Substitutions in a nanobody designed against an archaeal small heat shock protein

The starting design is a 125-residue nanobody whose CDR3 lies along a strand of its target, a putative small heat shock protein from Euryarchaeota. All structures and effects described here are computed predictions, plausible but untested by experiment.

Target sequence: MAALRVAPYVCAYSDENEENLHIEIELPGVDKKDITFKMQETSFSIDAARGDVRYVGTYAIGCPVDPDRAKATFRNGLLAVDVPYIQPAAEEVKQIPIAE

Starting nanobody: EVQLVESGGGVVQPGGSLRLSCAASGFTSSIRFMYWYRQAAGIERELIAYIYINGQTGYVDSVKGRFTISRDNSENTMYLQMNSLRAEDTGLYYCARGMIFIARGGELEPIPDHWGQGTLVTVSS

The predicted pose of the binder on its target:
Amino acid sequence: MAALRVAPYVCAYSDENEENLHIEIELPGVDKKDITFKMQETSFSIDAARGDVRYVGTYAIGCPVDPDRAKATFRNGLLAVDVPYIQPAAEEVKQIPIAE
Amino acid sequence: EVQLVESGGGVVQPGGSLRLSCAASGFTSSIRFMYWYRQAAGIERELIAYIYINGQTGYVDSVKGRFTISRDNSENTMYLQMNSLRAEDTGLYYCARGMIFIARGGELEPIPDHWGQGTLVTVSS
């Protein structure tokens, strides 16, 4: 019998300095080995199965993040991911010399 | 102390235009996520447009093509250019920012933590 596909509860928040994104995904009853979490600069996806339930979802991230610096932990049915935002490139400001 | 102050509201005829501004002060760095919400009488506030620090924007369908959101990161100021205004656009318009998001329908939706006082837009013939 095919597993029931369910969107998990997902909450995210930025830290006070808006430098990092913290993502929480509720996956009750799932074993860590059965979790697939994938992240790109502007999206993440979750696929996690337990028994007759499969938690699936793909979510857009408004500001780009750096997946290479993401850290994930799983405890008590909660997947927690911390990832820094990519900073916009700063424009260089130059003082133009005034000729003699 | 952090503040968001809207301006530019007023009375305009259908088909007319208004430009709203939101000035942010008291923040130590550029605000990454800024939003415009509106509230018509008897209705909950609704998100109508967003703009992120990287310039990415989005709109709800009811304003797409008529409203344009923009920002000046050096001034922490956001703008909403409203064209082709209709009677149903009448309402109180709020500037907002948020650091908390919740997933609904496969999208991360903001839960704003700072709001302006609102600026009234009235579209009447």

Numbering is sequential along each chain, with no antibody scheme. In CDR3, binder M99, F101 and A103 pair backbone to backbone with target S14, A12 and V10. Binder L108 rests against target F44, and binder R32 and R97 engage target E18. Binder F33 in CDR1 and Y52 in CDR2 both meet target C63. Each mutant is compared with the parent sequence, meaning the best nanobody so far.

What happens when S30A and F101E are made together?

Result: The pair is disfavored by the calculation. The mutant has no reliable pose, so its contacts cannot be read. Placing a charge where F101 covers target A12 is a plausible cause, though S30A is not tested separately.

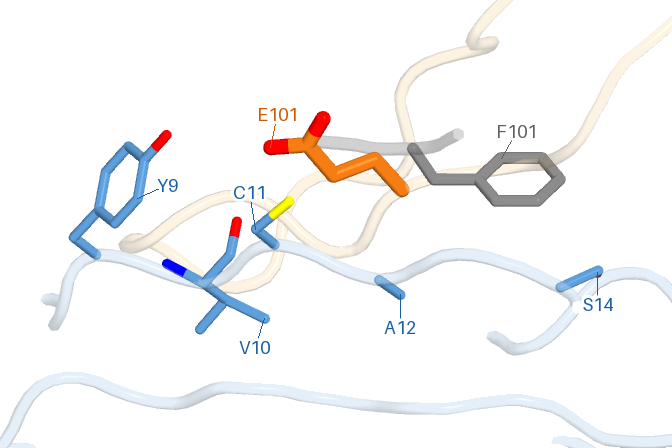
F101E, laid onto the earlier pose, with the old side chain gray, the new one orange, and target Y9 to A12 and S14 blue. Throughout, dashed lines are the polar contacts of just the one model drawn; the discussion ignores those that don't recur across predictions.

How does F33Q fare alongside I100R?

Result: A large predicted gain makes this the parent sequence. F33 lay against target C63 and Y85, whereas Q33 hydrogen bonds to Y85. R100 leans on target Y13, which isoleucine only grazed. Elsewhere, binder F101 reaches target L21, and binder L108 pairs with the target A60 backbone. Either substitution could be responsible.

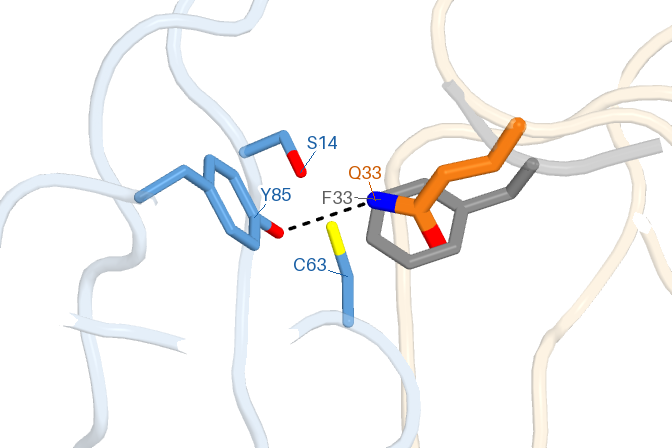
F33Q with target S14, C63 and Y85.

Does I102V, in CDR3, make a difference?

Result: The prediction is essentially unchanged, and the parent stays. Both side chains touch target Y9, so isoleucine's extra carbon seems dispensable.

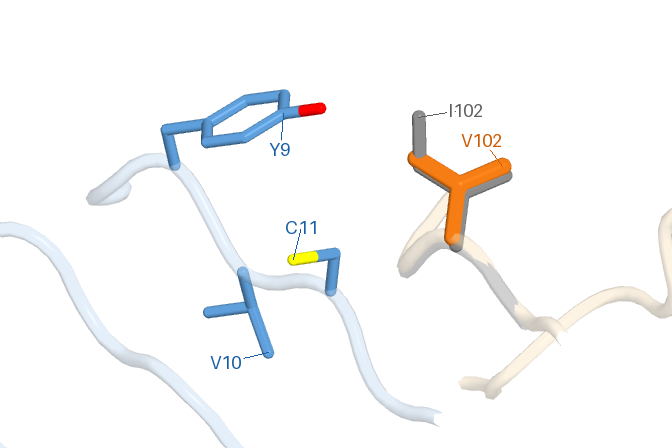
I102V with target Y9, V10 and C11.

What about G98M, near the base of CDR3?

Result: It is a predicted loss. Glycine brushes target E18, and methionine finds no lasting partner on the target. The contacts explain little, though the loop may need glycine's small size or flexibility.

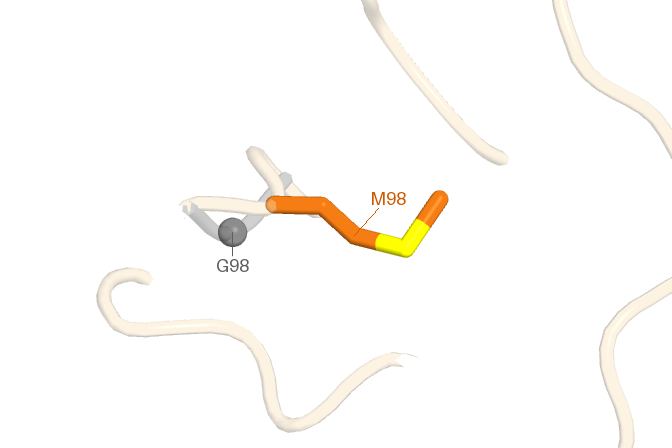
G98M, with no target residue near enough to draw.

What does a charge do in I102R?

Result: The calculation is indifferent, and isoleucine stays. Arginine gives up target Y9 and only skims target V10, suggesting that this side chain contributes little.

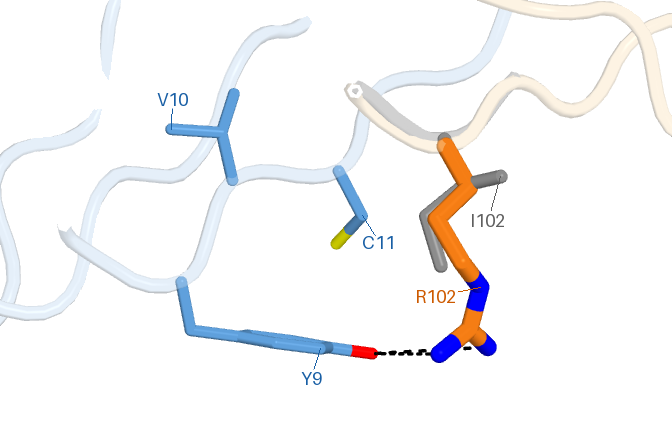
I102R with target Y9, V10 and C11.

How does the paired strand respond to A103Y?

Result: The mutant is disfavored. Tyrosine keeps alanine's contacts with target V10 and Y59, reaches F44 and hydrogen bonds to the A60 backbone. However, binder G106 and L108 lose their backbone bonds to target A60, and L108 leaves target F44. The ring apparently gains its contacts by displacing its own loop.

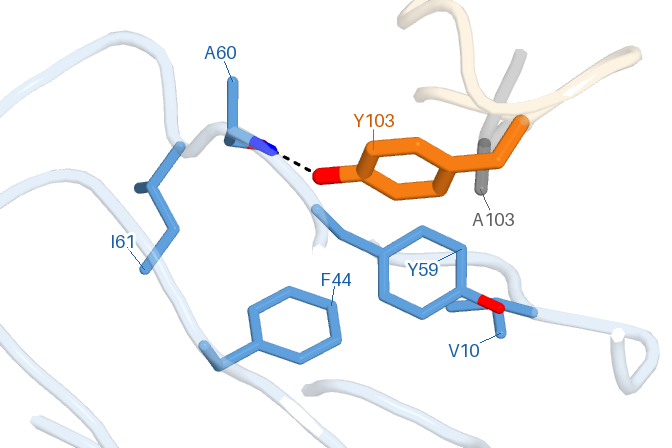
A103Y with target V10, F44, Y59 and A60.

What follows from two arginines in CDR3, M99R and E107R?

Result: The calculation favors them, and both are carried forward. R99 keeps methionine's backbone bond to target S14 and contact with E18, and extends to D15 and E16. R107 settles against target A60, which glutamate hardly reached, while binder R100 leaves target Y13. Added positive charge plausibly suits the acidic target loop, but the two effects are not separated.

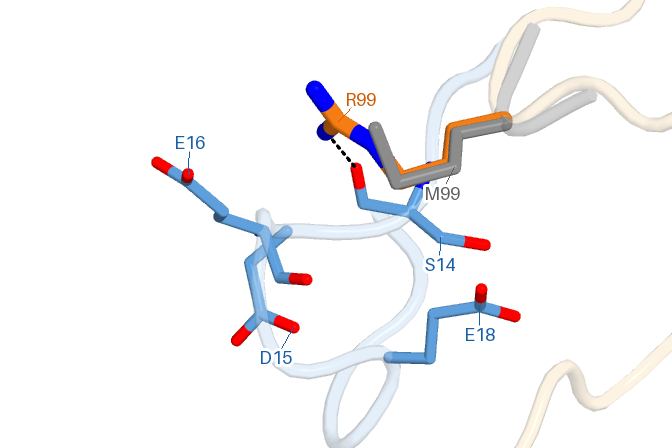
M99R with target S14, D15, E16 and E18.

Where does Y52F with L108W lead?

Result: It leads to a predicted loss. F52 touches target G62 and C63 just as tyrosine does. W108 adds target V10 and Y59 to leucine's contacts, but binder F101 loses its packing against target A12 and L21, and binder Q33 leaves target C63. Tryptophan may crowd F101 off a shared hydrophobic surface, although Y52F could also contribute.

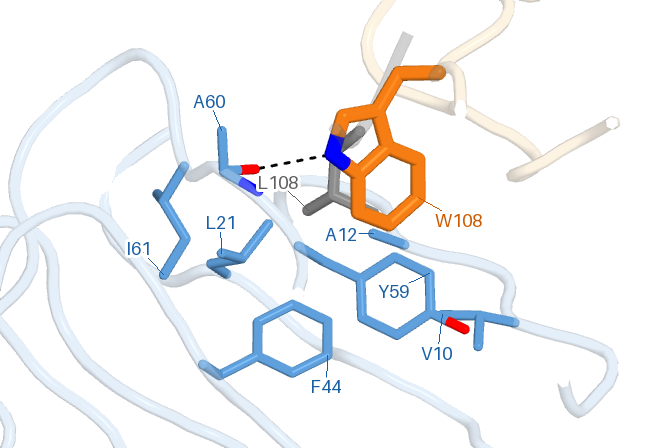
L108W with target V10, A12, L21, F44 and Y59.

What if I53G removes a side chain from CDR2?

Result: This is favored and becomes the parent sequence. Neither residue makes much contact, but the surroundings shift. Binder Q33 gains hydrogen bonds to target S14 and E18, and binder N54 gains one to the target I86 backbone, while binder R32 sheds some contacts with target E18 and C63. Glycine probably lets CDR1 and CDR2 settle differently.

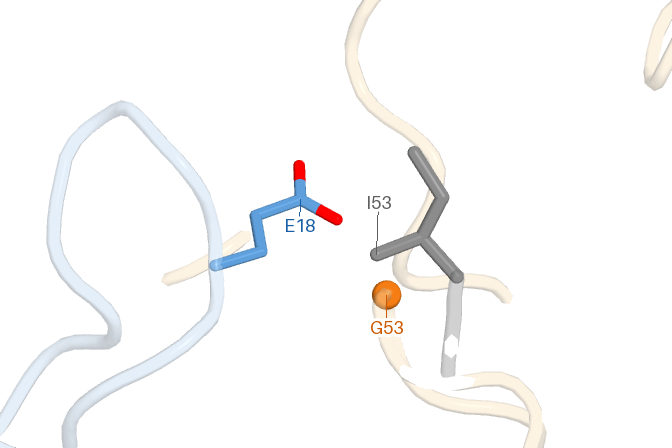
I53G with target E18, the old binder laid onto the new pose.

In this setting, what does Q33Y do?

Result: The calculation disfavors it. Tyrosine trades glutamine's bonds to target S14 and E18 for packing and hydrogen bonds around target C63 and Y85. Binder N54 and Q56 both lose their bonds to target I86, so the ring may unsettle CDR2.

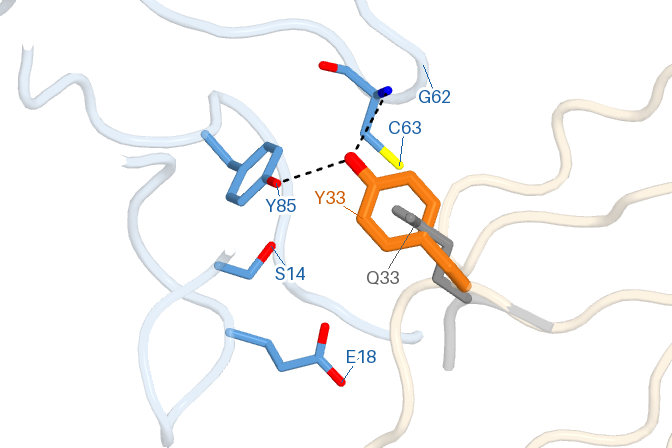
Q33Y with target S14, E18, C63 and Y85, the old binder laid onto the new pose.

And Q33F, the same ring without the hydroxyl?

Result: This too is a predicted loss. Phenylalanine touches target S14, E18 and Y85 without glutamine's hydrogen bonds, and a new salt bridge from binder R32 to target E18 does not compensate. Together, the two rings suggest that the site prefers a slimmer polar group.

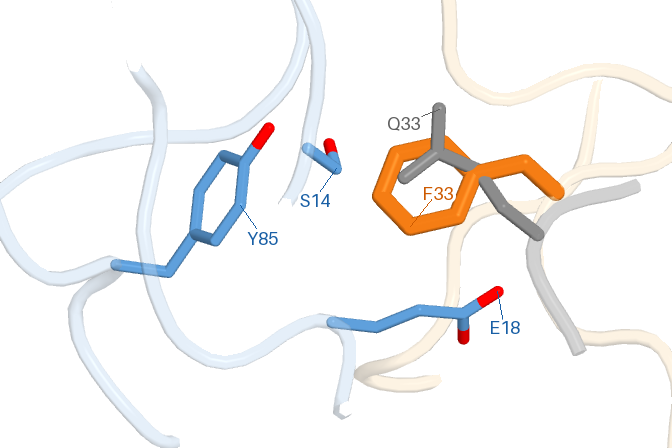
Q33F with target S14, E18 and Y85.

What comes of combining Y52N and R99L?

Result: The predicted loss is large. N52 retains target C63 but gives up G62 and Y85. L99 keeps the backbone pairing with target S14, losing arginine's charge and its bond to the target D15 backbone. Two patches are thinned at once, so the cost cannot be assigned to either.

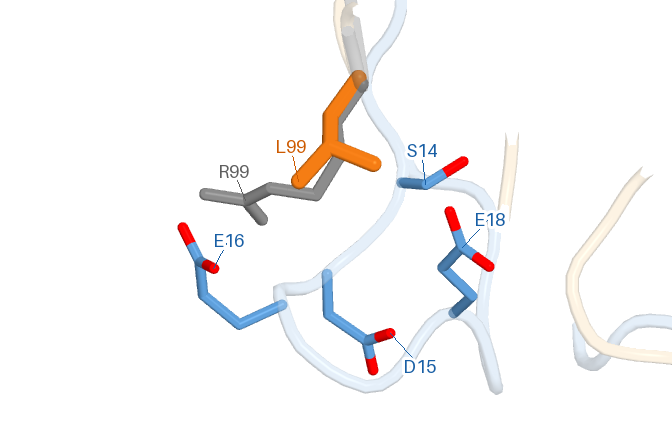
R99L with target S14, D15, E16 and E18.

One position along, how does R100L fare?

Result: It comes out about level, and arginine stays. Leucine rests on target Y13, which arginine now scarcely reaches, and binder R99 adds packing against target D15. A charge at binder position 100 appears unnecessary.

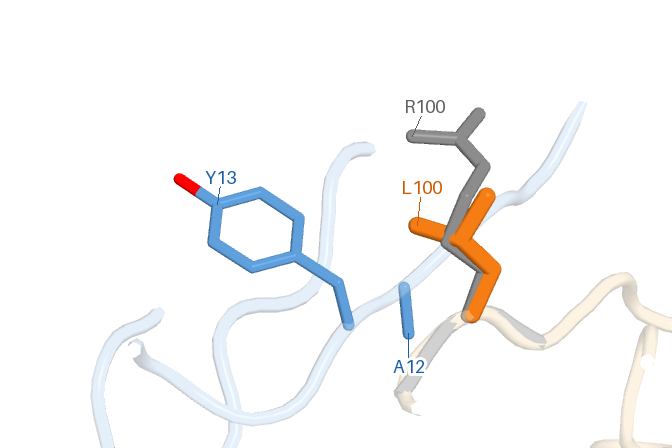
R100L with target A12 and Y13.

What is the effect of Q56L with F101W?

Result: The pair is strongly disfavored. L56 loses glutamine's hold on target I86 and P88, binder N54 lets go of both as well, and binder R107 leaves target A60. W101 keeps phenylalanine's contacts and adds target S14. The loosened CDR2 is a likely cause, but tryptophan's bulk cannot be ruled out.

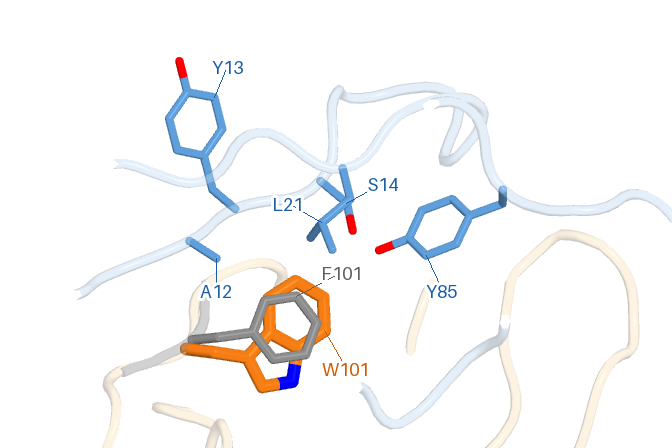
F101W with target A12, Y13, S14 and L21.

How do R99Y and G106R behave together?

Result: There is no clear predicted change, so neither is kept. Both positions preserve their backbone bonds, to target S14 and A60 respectively. Y99 trades the acidic loop for target Y13, while binder S30 and I31 pick up contacts with that loop, perhaps making up the difference.

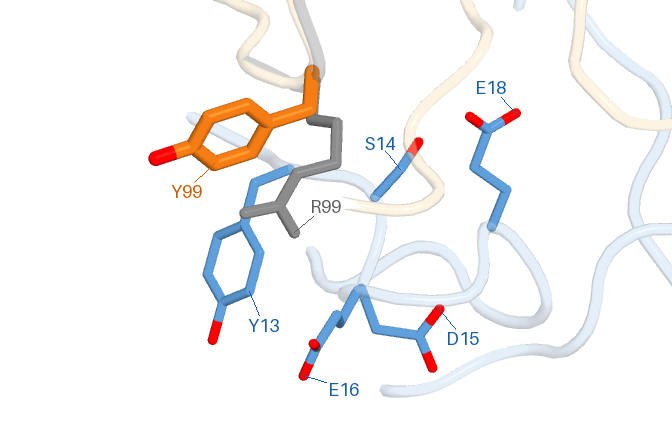
R99Y with target Y13, S14, D15, E16 and E18.

What does Q56Y do in CDR2?

Result: It brings a predicted gain and is kept. Tyrosine exchanges glutamine's contacts with target I86 and P88 for packing against target C63 and P64, while binder N54 still holds I86. The ring seems to cover a nonpolar patch that leucine only grazed.

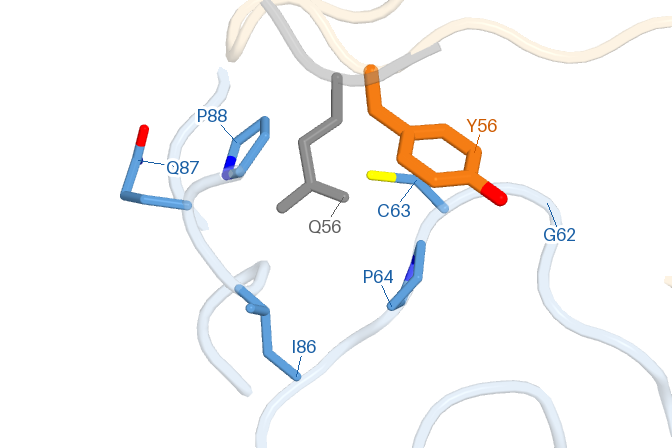
Q56Y with target C63, P64, I86 and P88.

The best design of the series carries F33Q, I53G, Q56Y, M99R, I100R and E107R. The calculation strongly favors it over the start and models its interface with confidence.

Final nanobody: EVQLVESGGGVVQPGGSLRLSCAASGFTSSIRQMYWYRQAAGIERELIAYIYGNGYTGYVDSVKGRFTISRDNSENTMYLQMNSLRAEDTGLYYCARGRRFIARGGRLEPIPDHWGQGTLVTVSS

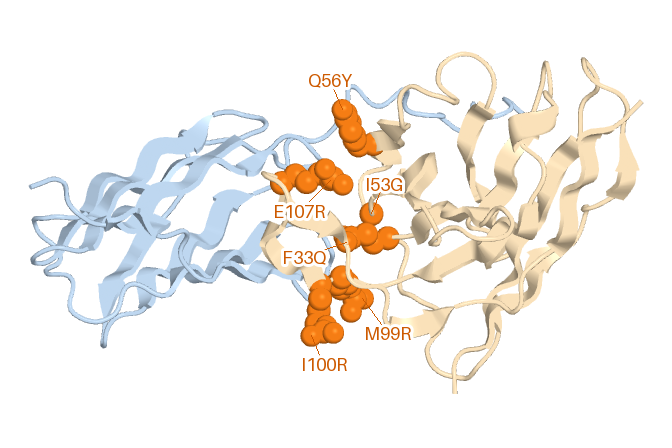
The final complex, with the target pale blue, the binder pale orange, and side chains that differ from the start as orange spheres.

So what does this target want from a binder? The predictions favor a CDR3 whose backbone pairs on two fronts: binder positions 99, 101 and 103 with target S14, A12 and V10, and binder positions 106 and 108 with target A60. The preferred side chains there are phenylalanine at 101, a small alanine at 103 and leucine at 108, with glycine at 98. Arginine at 99 suits the acidic target loop, though tyrosine is tolerated alongside G106R. Positions 100 and 102 accept either charged or aliphatic residues.

In the other binder loops, the predictions favor a hydrogen-bonding glutamine at 33, glycine at 53, asparagine at 54 reaching target I86, and tyrosines at 52 and 56 over target G62 to P64. They argue against rings at 33 and bulk at 98 or 103. Less firmly, since the evidence comes from double mutants, they also argue against glutamate at 101, tryptophan at 101 or 108, and losing the ring at 52. A larger side chain that adds contacts of its own tends to be disfavored here when its neighbors lose theirs.